The target is a transglutaminase domain-containing protein from the DPANN group, possibly a single domain of it.

Target sequence: MEDKKLEEILPALNNLAKVLPECWGADTSSDPESWNMFNRCYGQCAVTALLVQDYCGGKIVNCTLEVPRWGEKGKSVSYYFNKIGNLEIDLTKHQFPEDTEVPKGVDKKKDFPTTRDYVLFYEPTAKRYELLKERVEKELAKL

Starting antibody Fv, with heavy (HC) and light (LC) chains each numbered sequentially: VH: EVQLVESGGGLVKPGGSLKLSCAASGFKFRRFHMSWVRQTPEKRLEWVAMIKQWGSEKYYPDSVKGRFTISRDNAKNTLYLQMSSLRSEDTAMYYCARFHYTAAFNYWGQGTLVTVSA VL: DIQMTQSPASQSASLGESVTITCLASQTVGKNVAWYQQKPGKSPQLLIYAAKKLKDGVPSRFSGSGSGTKFSFKISSLQAEDFVSYYCQQYYYVPSTFGGGTKLEIK

All structures and binding outcomes here come from computation, and none has been measured.

What does LC Val94→His do in CDR-L3?

Prediction: The variant ranks better and becomes the running best. Valine packed on target Phe38, whereas the larger histidine lies against neighbouring Met37. HC Tyr59 also gains contact with Met37, while LC Ser96 loses Phe38. Fuller coverage of the methionine may explain the gain.

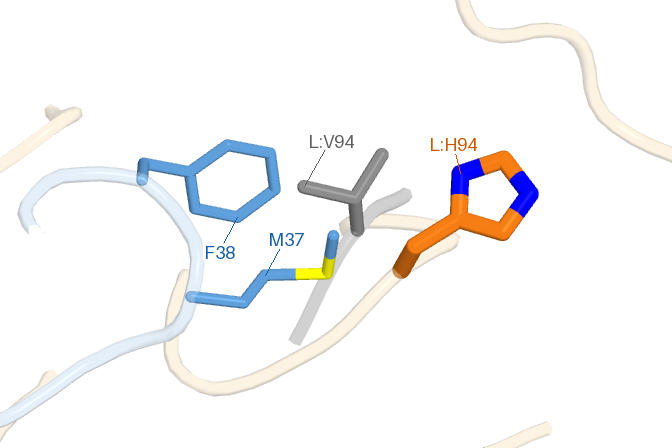
LC Val94→His beside target Met37 and Phe38, with the old side chain gray, the new one orange and target residues blue. In every panel, a dashed line is a polar contact in that particular model; the discussion ignores those that don't recur across predictions.

How do HC Phe99→Trp and HC Tyr101→Met fare together in CDR-H3?

Prediction: The pair is predicted to be neutral, and the running best stands. Tryptophan keeps phenylalanine's contact with target Phe38. Methionine rests on target Gln95, replacing tyrosine's packing against Trp70, Phe96 and Pro97.

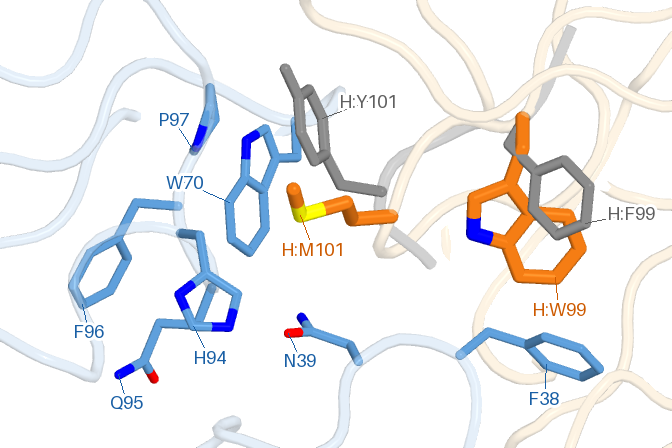
HC Phe99→Trp and Tyr101→Met near target Phe38, Trp70, Gln95, Phe96 and Pro97.

What follows from HC Arg31→Ile, HC Tyr101→Trp and LC Lys53→Asp?

Prediction: The variant ranks about level and is not kept. Isoleucine packs on target Glu98 as arginine did, tryptophan only grazes its surroundings, and aspartate gives up lysine's salt bridge to target Glu72. The contacts do not explain why these losses cost so little.

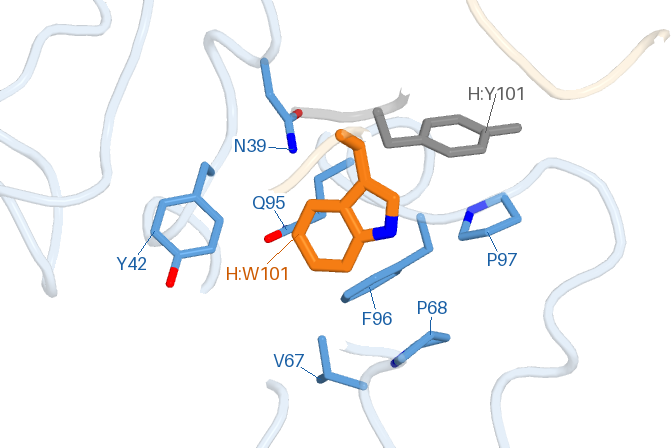
HC Tyr101→Trp among target Asn39, Tyr42, Pro68, Gln95 and Pro97.

What is the effect of LC Tyr91→Leu in CDR-L3?

Prediction: Predicted affinity decreases sharply, so tyrosine stays. Both side chains make only glancing contact with target Asn36 and Phe38, which leaves the drop unexplained. The ring may support the shape of the binder's own loops.

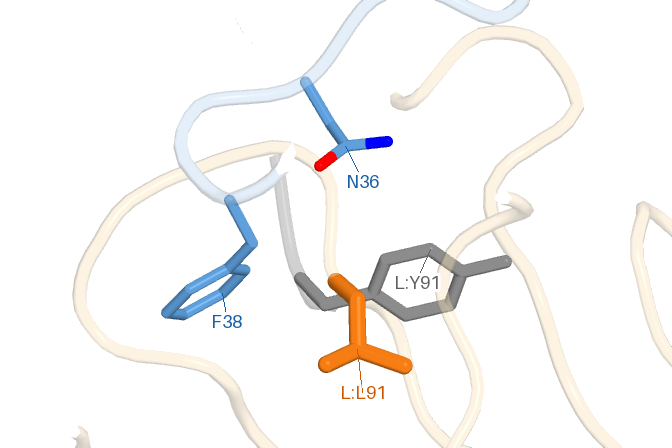
LC Tyr91→Leu beside target Asn36 and Phe38.

And LC Tyr91→Phe?

Prediction: This substitution is predicted to be tolerated, without displacing the running best. Phenylalanine rests against target Phe38, which tyrosine only brushed. Taken with leucine, this suggests that the aromatic ring matters and the hydroxyl is dispensable.

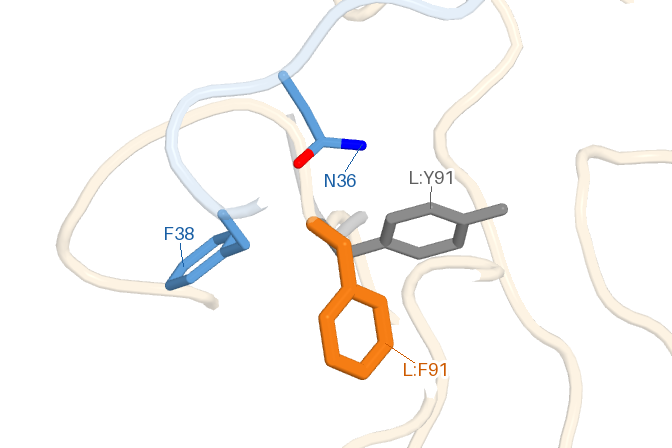
LC Tyr91→Phe beside target Asn36 and Phe38.

What happens with HC Glu57→Phe and HC Thr102→Asn?

Prediction: The pair is predicted to be strongly deleterious and is dropped. Phenylalanine removes a like-charge approach to target Glu22 and packs on Pro21. Asparagine trades threonine's contact with target Trp70 for Ser34, Tyr42 and a hydrogen bond to Asn36. The binder shifts, and LC Asn32 and LC Tyr93 lose their packing on target Asn36 and Met37, which may outweigh the new contacts.

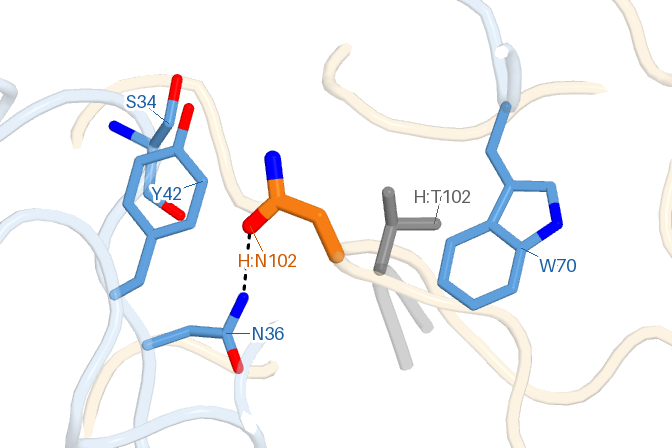
HC Thr102→Asn among target Ser34, Asn36, Tyr42 and Trp70.

How does the design respond to HC Thr102→Glu, LC Tyr92→Phe and LC Tyr93→Ser?

Prediction: The modelled interaction gets stronger, and all three carry forward. Where threonine simply packed on target Trp70, glutamate hydrogen-bonds to that residue's backbone and forms a salt bridge with Arg69. Phenylalanine preserves tyrosine's packing on target Trp35 and Asn36 and its backbone bond to Met37, and serine still contacts Met37. The charge pair is a plausible contributor, though no substitution is isolated.

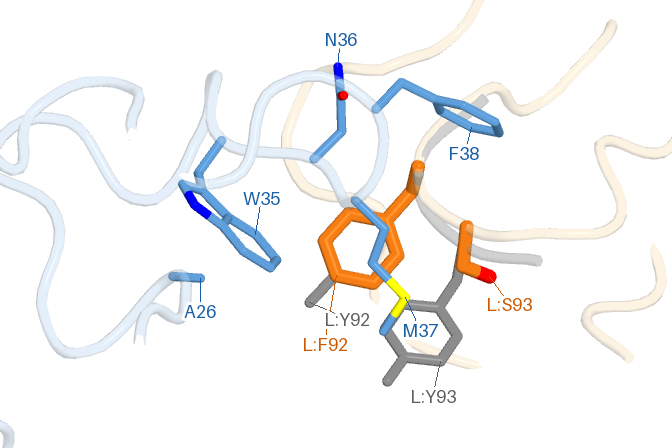
LC Tyr92→Phe and Tyr93→Ser along target Trp35, Asn36 and Met37.

What does LC Asn32→Gln do in CDR-L1?

Prediction: The variant ranks far worse and is set aside. Asparagine hydrogen-bonds to target Asn36 and the backbone of Trp35. Glutamine, one methylene longer, packs on Ser34 and Asn36 without those bonds, so its amide seems poorly placed in this setting.

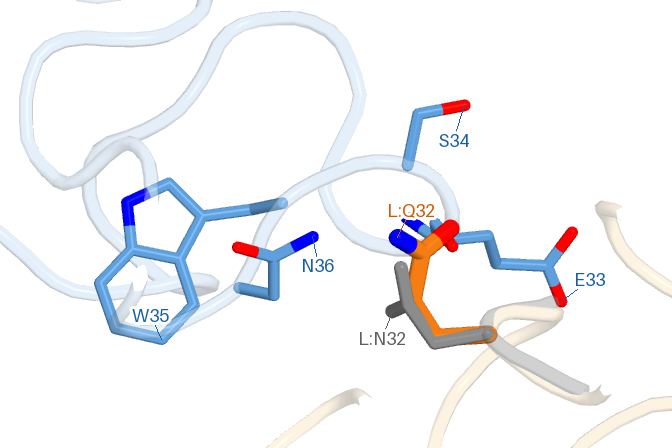
LC Asn32→Gln beside target Ser34, Trp35 and Asn36.

What about LC Gly30→Lys, in the same loop?

Prediction: Predicted affinity decreases, and glycine is retained. Lysine packs on target Glu33, which glycine scarcely reached, but forms no salt bridge. Elsewhere, HC Glu102 loses its bond to the target Trp70 backbone, hinting that the added bulk disturbs the fit.

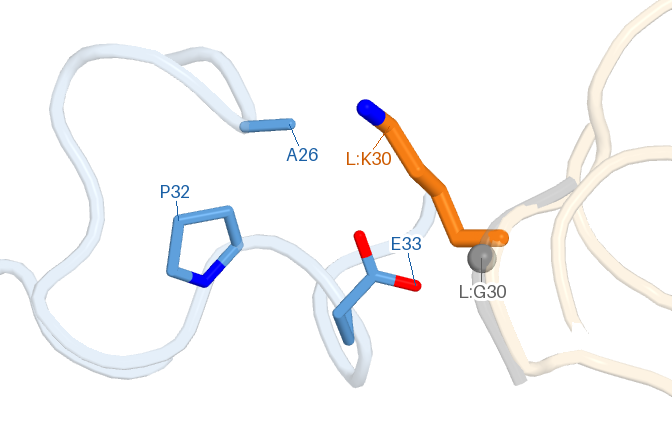
LC Gly30→Lys near target Ala26, Pro32 and Glu33.

Where do HC Tyr101→Phe, LC Asn32→Gln and LC His94→Val lead?

Prediction: The combination is predicted to be highly damaging and is discarded. Phenylalanine still packs on target Asn39 but loses tyrosine's hydrogen bonds to Asn36 and the Gln95 backbone. Glutamine bonds to the target Ser34 backbone instead of Trp35 and Asn36, and valine returns to Phe38. Since glutamine alone ranked far worse, the others' share is uncertain.

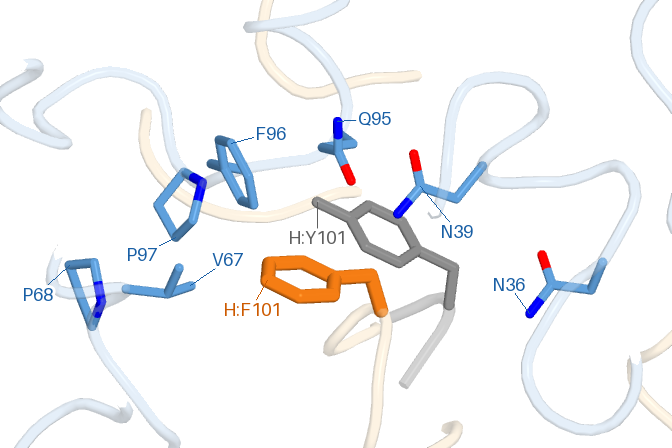
HC Tyr101→Phe near target Asn36, Asn39 and Gln95.

What results from HC His33→Trp, LC Asn32→Gln and LC Ser96→Leu?

Prediction: The set is predicted to be beneficial and becomes the running best. Tryptophan in CDR-H1 and leucine in CDR-L3 both pack on target Phe38, where histidine made marginal contact and serine none that lasted. Glutamine now hydrogen-bonds to target Asn36 and the Glu33 backbone. Enclosing the hydrophobic Phe38 ring probably offsets any cost of glutamine, or helps it settle.

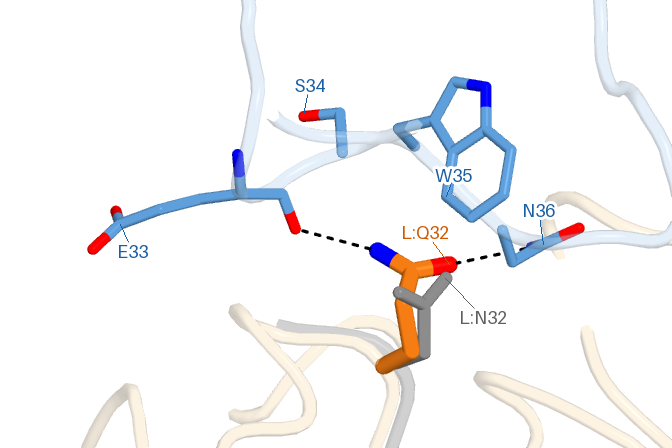
LC Asn32→Gln alongside target Glu33, Ser34, Trp35 and Asn36.

How do HC Phe32→Val, LC Gly30→Pro and LC Lys53→Tyr fare?

Prediction: The variant ranks far worse and is not adopted. No reliable binding arrangement emerges, so its contacts cannot be read. It removes a ring that packed on target Trp70 and a charge paired with Glu72, and it restricts the CDR-L1 backbone. Any of these could contribute.

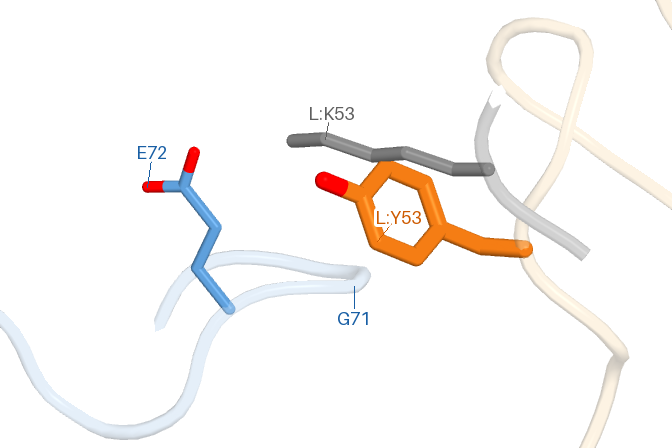
LC Lys53→Tyr near target Gly71 and Glu72.

What is the outcome of HC Tyr59→Trp, HC Glu102→Arg and LC Lys31→Met?

Prediction: The modelled interaction gets much weaker, leaving the running best unchanged. Arginine hydrogen-bonds to target Tyr42 but puts a positive charge near Arg69, formerly glutamate's partner. Methionine still packs on target Glu33 but loses lysine's salt bridge and backbone bond. Tryptophan finds no lasting contact where tyrosine brushed target Arg40. Poorer charge matching is a likely cause.

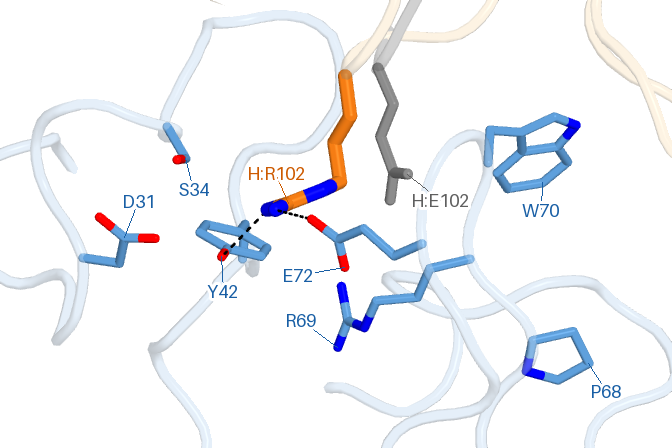
HC Glu102→Arg near target Tyr42, Arg69 and Trp70.

What comes of HC Arg31→Leu with LC Leu96→Met?

Prediction: The pair is predicted to be deleterious and is left behind. Leucine cannot keep arginine's salt bridge to target Asp99 and only skims Glu98, although HC Arg30 now pairs with Glu98. Methionine maintains contact with target Phe38. Either the lost charge or the more flexible packing could be responsible.

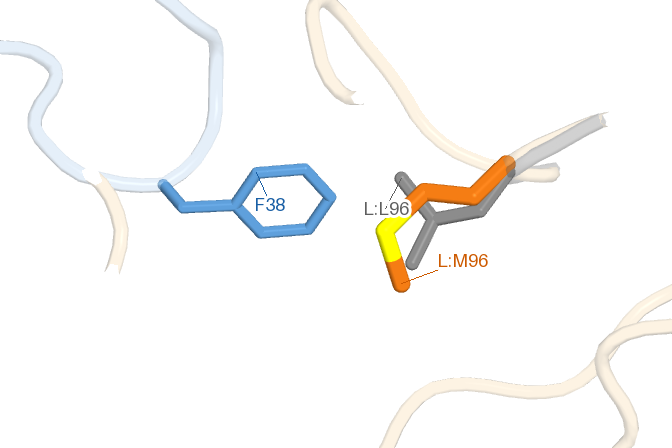
LC Leu96→Met against target Phe38.

What do LC Gln32→Asn and LC Ser93→Val do together?

Prediction: Predicted affinity increases, and both are kept. Asparagine recovers the hydrogen bond to the target Trp35 backbone and retains the one to Asn36. Valine contacts target Met37 as serine did, but with a nonpolar surface that may suit it better. HC Arg31 also gains a salt bridge to target Glu98.

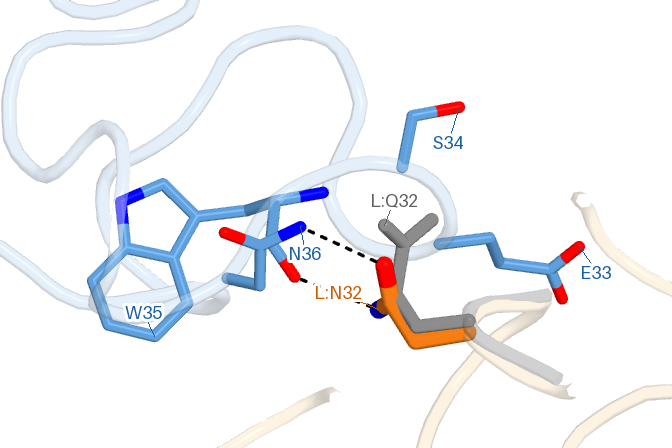
LC Gln32→Asn beside target Glu33, Ser34, Trp35 and Asn36.

This last variant is the overall best, ranking far better than the start with a confidently predicted interface. It carries HC His33→Trp and Thr102→Glu, plus LC Tyr92→Phe, Tyr93→Val, Val94→His and Ser96→Leu.

Final sequence: VH: EVQLVESGGGLVKPGGSLKLSCAASGFKFRRFWMSWVRQTPEKRLEWVAMIKQWGSEKYYPDSVKGRFTISRDNAKNTLYLQMSSLRSEDTAMYYCARFHYEAAFNYWGQGTLVTVSA VL: DIQMTQSPASQSASLGESVTITCLASQTVGKNVAWYQQKPGKSPQLLIYAAKKLKDGVPSRFSGSGSGTKFSFKISSLQAEDFVSYYCQQYFVHPLTFGGGTKLEIK

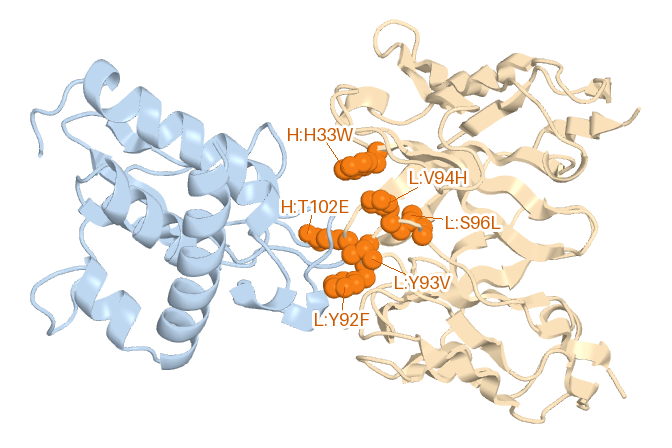
The final complex, with the target pale blue, the binder pale orange and side chains that differ from the start as orange spheres.

The predictions favor a binder that wraps the target's Trp35–Asn39 loop. Target Phe38 takes aromatic and aliphatic side chains (HC Trp33, Met50, Phe99 and Tyr101, with LC Leu96), while Met37 is covered by LC Val93, LC His94 and HC Tyr59. Target Trp35 and Asn36 suit a short amide at LC 32 and a ring at LC 92, and HC Phe32, HC His100 and LC Tyr49 pack on target Trp70.

Around these, the predictions favor complementary charges: HC Glu102 for target Arg69, HC Arg31 for Glu98 and Asp99, and LC Lys31 for Glu33, though evidence for each comes from combined substitutions. They argue against leucine in place of the ring at LC 91, lysine in place of LC Gly30, glutamine at LC 32 without compensating changes, and probably a positive charge facing target Arg69.